# Minibinder replacements against a Hyphomicrobiales helix-turn-helix protein

The target was a helix-turn-helix domain-containing protein from Hyphomicrobiales.

Target sequence: MTIDIDDMLGMAPAKKRRKARSSRGPLHDLLTQALPDFMHARDGVCDLDRLAEKLDMTRQGVYKWFKPGRANRIPAKQVEEIVKLSANQRKRGREFVPATREDFWQFLS

Starting binder: SSRRERREDRRFERDLARAERAVRRFARENPDVLRELKRRGGDPRAILRELLERIKRGEGRRDPPRGVTAEMIDDFIIVVENA

A model of the two together, with the target as the first chain:
Amino acid sequence: MTIDIDDMLGMAPAKKRRKARSSRGPLHDLLTQALPDFMHARDGVCDLDRLAEKLDMTRQGVYKWFKPGRANRIPAKQVEEIVKLSANQRKRGREFVPATREDFWQFLS
Amino acid sequence: SSRRERREDRRFERDLARAERAVRRFARENPDVLRELKRRGGDPRAILRELLERIKRGEGRRDPPRGVTAEMIDDFIIVVENA
């Protein structure tokens, strides 16, 4: 399902690319920093749909990491997979540092 | 991924579609609310978030559509905020 917020609100599409939000929360921000190959070209943040596909997970499986009551909690197995993905990223900016398991400590379930 | 997970994901997608229809209906039925939120200058995601919160609270000129639950709205909010 593709969500078109401007259409739902009866608003004209932005004439130019929208500025990326400065933050979408600590877990999303960490994923964005860790996985530059998975960024949305338009928004500059991690594309959770592409990540779900790469991890062989459903969309629900990934988006539930962000639900209240389960917020910022990822199973250790998935953290290990994300760490491996980060180590193999190809789109590395000047400041890119591969994520480690320790970066995810506060998000472990 | 199990057969159960795939069934849950299909339901998740259907619930998102239902929530989208509910917010579109709410916007049509409550143009004064939408107009006021636009006038405050909020970005589109913040406006949509507030409309969804109002639907959860039962606000609006008409009763919400049958079968639209707070959980469905919460799931839609999560997708809107993180997509």

All structures were computed, and each effect was judged from the predicted interface rather than measured.

## The binder's N-terminus and helices 3 and 4

S1R was predicted to weaken binding relative to the starting design. The serine, at the binder's N-terminal tip, had no consistent contact with the target, and the arginine mutant could not be placed reliably. The contacts did not explain the loss, and the starting design remained the running best.

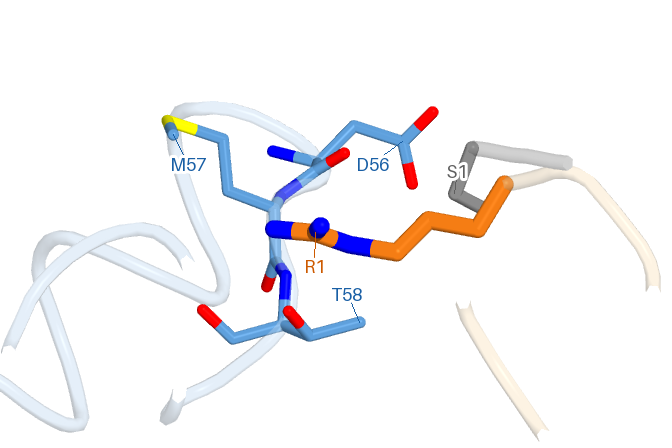
S1R laid onto the earlier design's pose near target D56, M57 and T58, with the old side chain in gray, the new one in orange and target residues in blue. Each close-up shows one of several predicted models, with close polar atoms joined by dashes; only those that persist from model to model count as bonds in the text.

E71L, in binder helix 4, was predicted to diminish binding sharply. The glutamate had only grazed target K67, and the mutant gave no dependable model of the complex. Leucine may have removed a longer-range attraction to that lysine, though so faint a contact hardly accounted for the size of the drop.

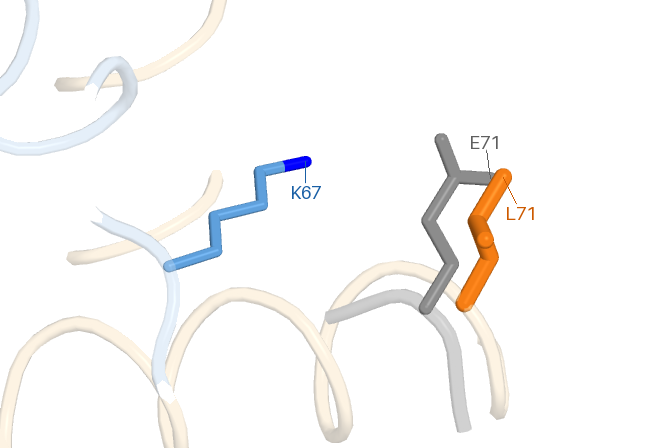
E71L beside target K67.

The F76K mutant, also in helix 4, was predicted to bind far more weakly. The phenylalanine ring had rested against target M1, I3 and M8, a hydrophobic cluster at the target's N-terminus. The position of the lysine was uncertain, but a charged group would presumably be costly to bury among those side chains.

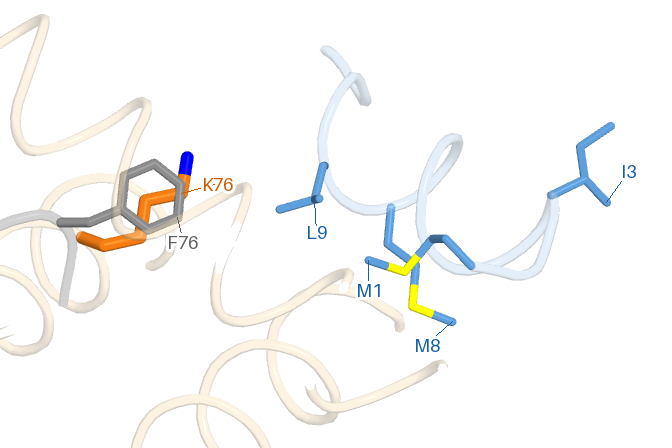
F76K with target M1, I3, M8 and L9.

P44A was predicted to weaken binding greatly. This proline in binder helix 3 had lain against target M11, and with alanine no clear binding arrangement emerged. Proline supplies both a nonpolar ring and a constrained backbone, and either could have mattered here.

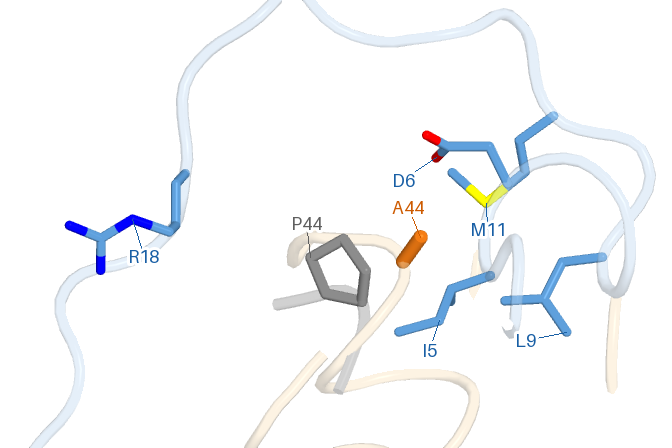
P44A with target I5, D6, L9, M11 and R18.

N82A, at the end of helix 4, was predicted to diminish binding. The asparagine had leaned on the aromatic rings of target Y63 and F66. Alanine kept Y63, met target L48 and made backbone hydrogen bonds to target R24 and H28, but it lost F66. New contacts elsewhere, including a salt bridge from binder R45 to target D43, apparently did not make up for the shorter side chain.

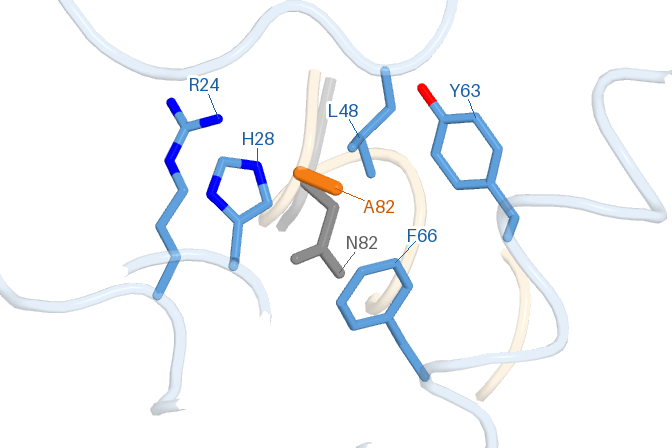
N82A among target R24, H28, L48, Y63 and F66.

With R45M in helix 3, the binder was predicted to bind much more weakly. The arginine had touched target I5 while lying near the like charge of target R24. Methionine removed that possible repulsion, yet the mutant had no trustworthy placement. The positive charge may have been useful overall near the target's aspartate-rich N-terminal segment, but the contacts did not establish this.

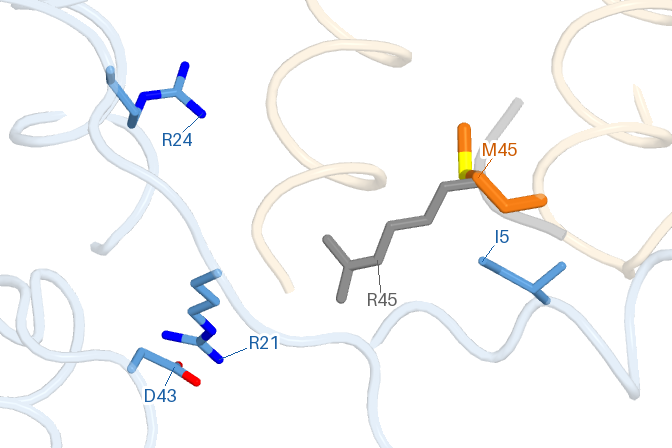
R45M with target I5, R21, R24 and D43.

## Around the target's N-terminal segment

A27I, in binder helix 1, was predicted to weaken binding. The alanine had just brushed target M8, and the isoleucine mutant could not be positioned with confidence. A bulkier, β-branched residue may have fitted this helical site poorly. The starting design was still the running best.

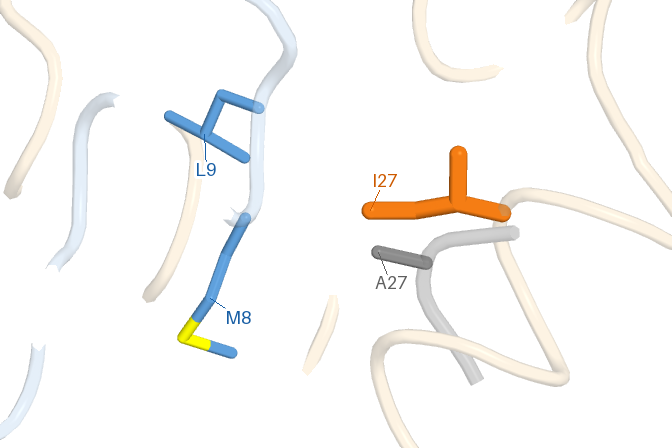
A27I next to target M8 and L9.

A83R, at the binder's C-terminus, was predicted to boost binding. Alanine had offered only a backbone hydrogen bond to target R24. Arginine kept that bond and also reached target I3, lying against it and hydrogen-bonding to its backbone, so its length and polar tip probably helped to secure this end of the binder. Elsewhere, binder R45 gained a salt bridge to target D43 and binder V80 met target I5, while binder L34 eased away from target L9. A83R was carried forward into the running best.

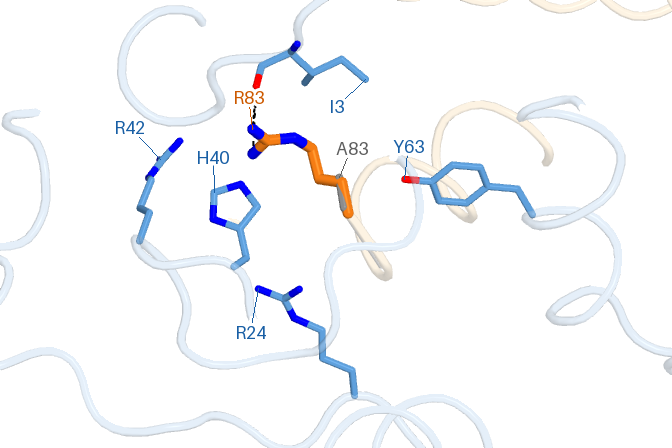
A83R with target I3, R24, H40, R42 and Y63.

Adding L16W in helix 1 was predicted to diminish binding. Leucine had contacted target M1, whereas tryptophan lay against target R59 and Y63. The hydrogen bonds from binder D9 and K38 to the backbone of target Q60 and G10, respectively, disappeared, as did the salt bridge from binder R45 to target D43. The large ring seemed to find new partners at the expense of the wider fit.

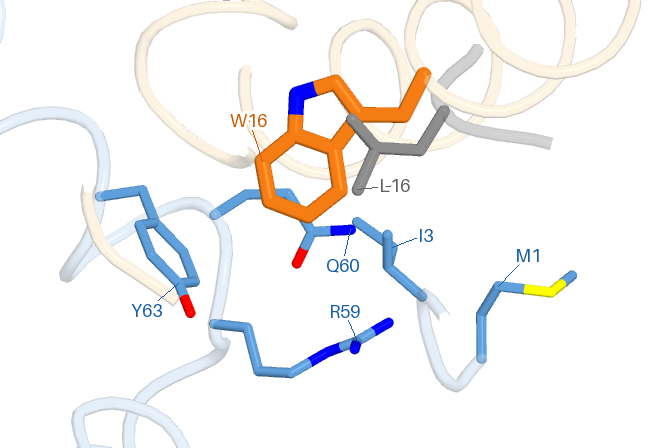
L16W with target M1, I3, R59, Q60 and Y63.

The helix 3 replacement L51N was predicted to weaken binding severely. Both side chains made only marginal contact with target L9, so the direct contact explained little. However, binder K38 lost its hydrogen bonds to the backbone of target L9 and G10, and binder D9 lost its bond to target Q60. The leucine may have supported the binder's own helix packing, a role poorly suited to polar asparagine.

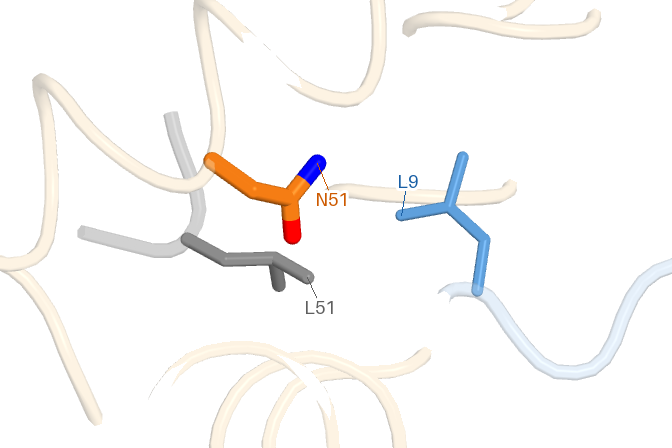
L51N near target L9.

## The end of helix 4 and the hydrophobic face

N82M was predicted to leave binding about the same. Methionine preserved the asparagine's contacts with target Y63 and F66 and its backbone hydrogen bond to target H28, and added packing against target R24 and H28. This suggested that the amide was dispensable when another neutral side chain reached both rings. The running best kept N82.

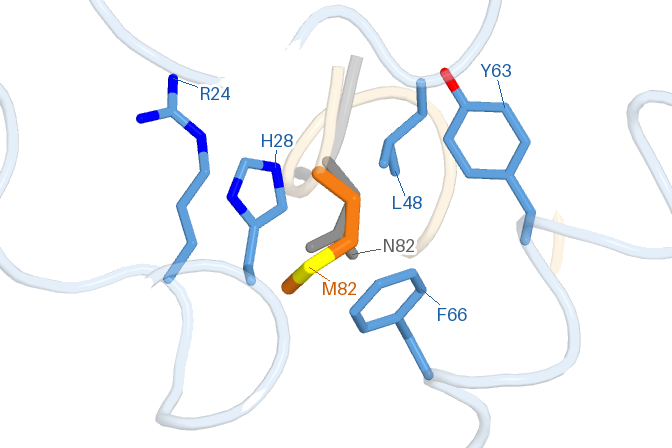
N82M among target R24, H28, L48, Y63 and F66.

The L34Q mutant, in binder helix 2, was predicted to bind far more weakly. Leucine had only skimmed target L9 in the running best, and glutamine formed a hydrogen bond to that residue's backbone. Other contacts shifted, with binder D9 losing its bond to target Q60 and binder R45 its salt bridge to target D43. The new hydrogen bond was perhaps poor compensation for a nonpolar residue that helped hold the binder in shape.

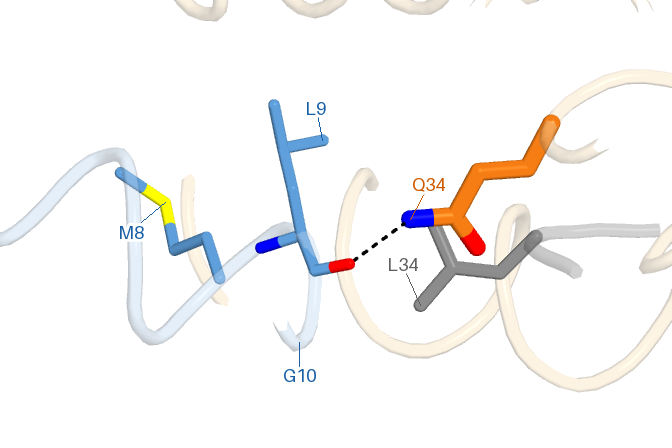
L34Q with target M8, L9 and G10.

N82E was predicted to diminish binding. Glutamate gave up target Y63 and F66 for a largely polar set of contacts, including a salt bridge with target R24 and a hydrogen bond to target H40, and it came close to the like charge of target D47. Alongside the alanine and methionine mutants, this suggested that covering both aromatic rings mattered more at position 82 than adding polar bonds.

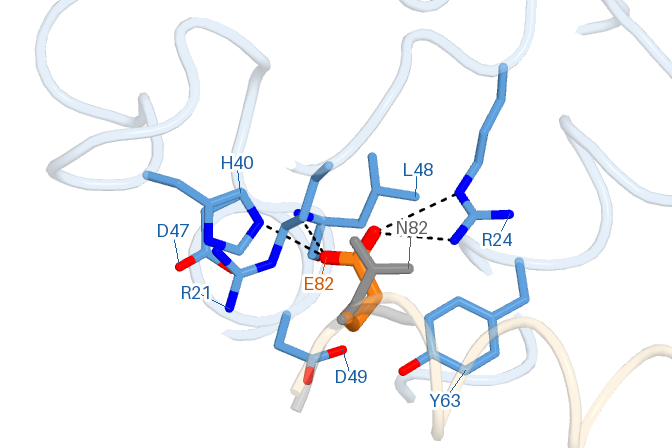
N82E, with the old binder laid onto the new pose, among target R21, R24, H40, D47, L48 and Y63.

V79L, in helix 4, was predicted to weaken binding. Valine and leucine both sat against target I3 and Y63, but in the mutant the neighbouring binder V80 lost touch with target I3. The longer side chain gained no partner and may have crowded a site that valine already filled.

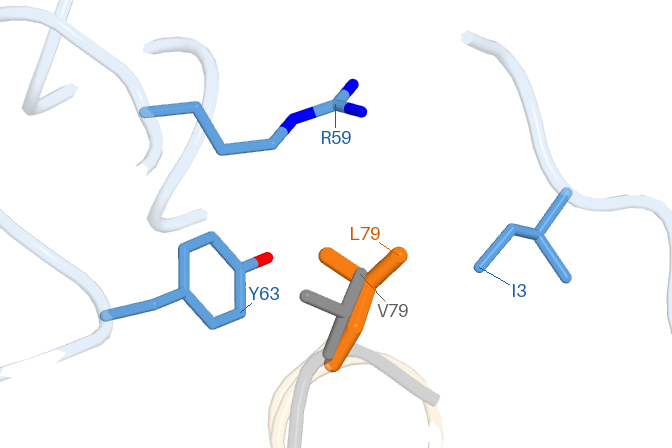
V79L with target I3, R59 and Y63.

With L48F in helix 3, the binder was predicted to bind more weakly. Leucine had nestled against target I5 and M8, and phenylalanine extended this to target L9. Meanwhile, binder D9, K38 and R83 lost hydrogen bonds to the backbone of target Q60, G10 and I3, respectively, although D9 gained bonds to target R59. The ring's bulk plausibly shifted the way the target's N-terminal segment sat on the binder.

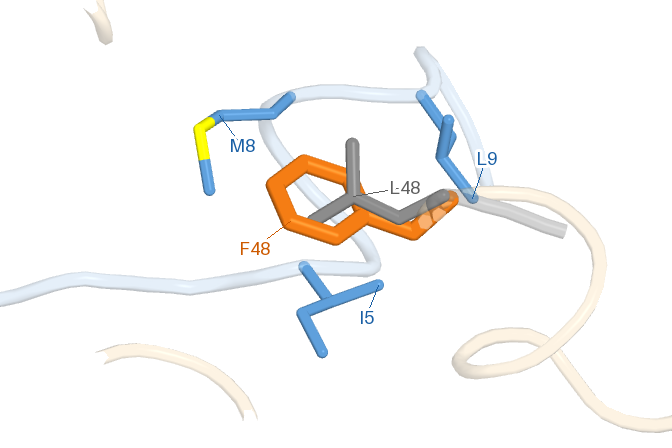
L48F against target I5, M8 and L9.

V80M, in helix 4, was predicted to strengthen binding. Methionine touched the same target residues as valine, I3 and I5. Elsewhere, binder L48 gained contact with target L9, and binder K38 lost its hydrogen bond to target G10. With the direct partners unchanged, a likely explanation was that the long, flexible side chain fitted the two isoleucines more closely. The running best became V80M+A83R.

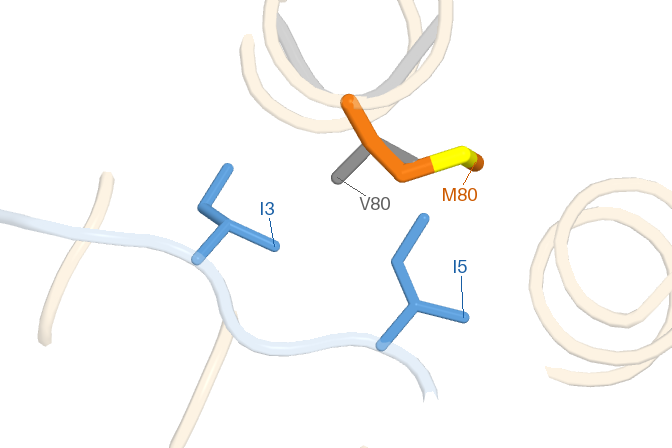
V80M against target I3 and I5.

V79L, now made beside M80, was predicted to diminish binding greatly. Leucine retained the valine's contacts with target I3 and Y63 and also reached target R59, while binder N82 gained a hydrogen bond to target H28. These added contacts did not explain the loss. Both leucine mutants were nevertheless consistent with a site better matched to valine's compact shape, and V79 stayed.

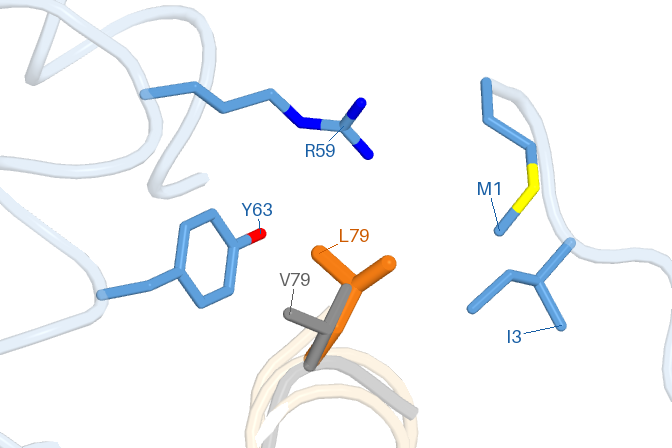
V79L with target M1, I3, R59 and Y63.

## The edge around target T58

S1R, added to V80M+A83R, was predicted to boost binding. Serine had made only glancing contact with target D56 and T58, whereas arginine lay against target E53 and hydrogen-bonded to the backbone of target M57. Along helix 1, binder E5 and E8 settled against target T58, while binder D9 left T58 for target R59 and lost its bond to target Q60.

A long, positive side chain plausibly suited this acidic edge. Since the same replacement had been predicted to weaken binding in the starting design, its benefit seemed to depend on V80M, A83R or both. S1R was kept.

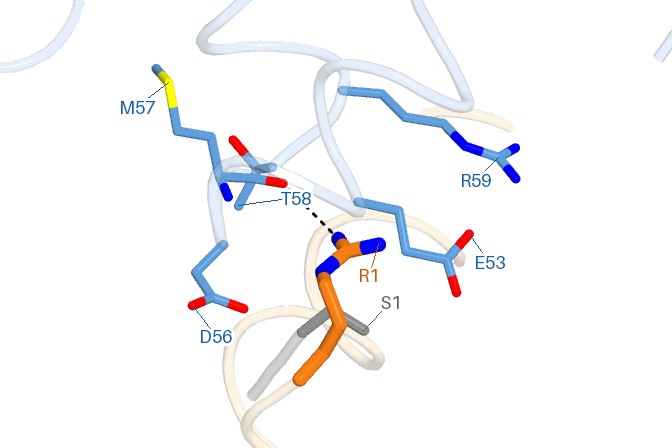
S1R, with the old binder laid onto the new pose, near target E53, D56, M57, T58 and R59.

## The whole interface

The best design overall was S1R+V80M+A83R, which was predicted to bind far more tightly than the starting design and had a confidently modelled interface.

Final binder: RSRRERREDRRFERDLARAERAVRRFARENPDVLRELKRRGGDPRAILRELLERIKRGEGRRDPPRGVTAEMIDDFIIVMENR

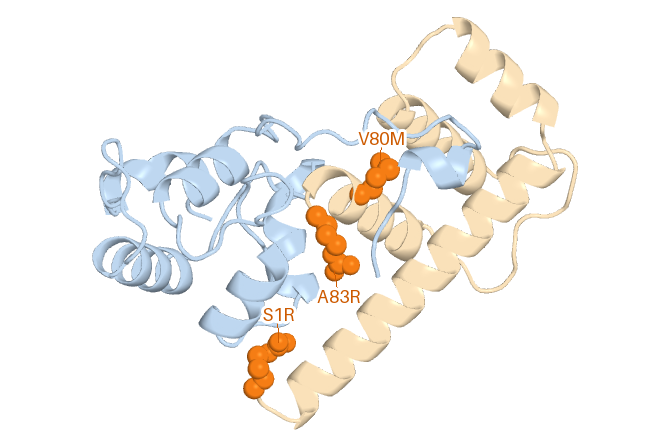
The final complex, with the target in pale blue, the binder in pale orange and the side chains that differ from the start as orange spheres.

The predictions favored a closely fitted nonpolar surface for the target's N-terminal M1, I3, I5, M8, L9 and M11. On the binder, this meant phenylalanine at 76, proline at 44, leucines at 16 and 48, compact valine at 79 and flexible methionine at 80. At binder position 82, they favored a neutral side chain able to reach both target Y63 and F66, with asparagine and methionine about equal.

Around that surface, the predictions favored keeping binder R45 and E71 and placing arginine at 83, which in the final model formed a salt bridge with target D49 and hydrogen bonds to target Y63 and the M1 backbone. Arginine at position 1 was favored only in the design already carrying M80 and R83. Salt bridges from binder E13 to target R59 and from binder R24 to target D7 appeared in both the starting and final models, but no mutant tested them.

The predictions disfavored lysine at binder position 76, glutamate or alanine at 82, and larger side chains at 16, 27, 48 and 79, even where these reached more of the target. They also strongly disfavored polar replacements for binder L34 and L51, however little those leucines touched the target.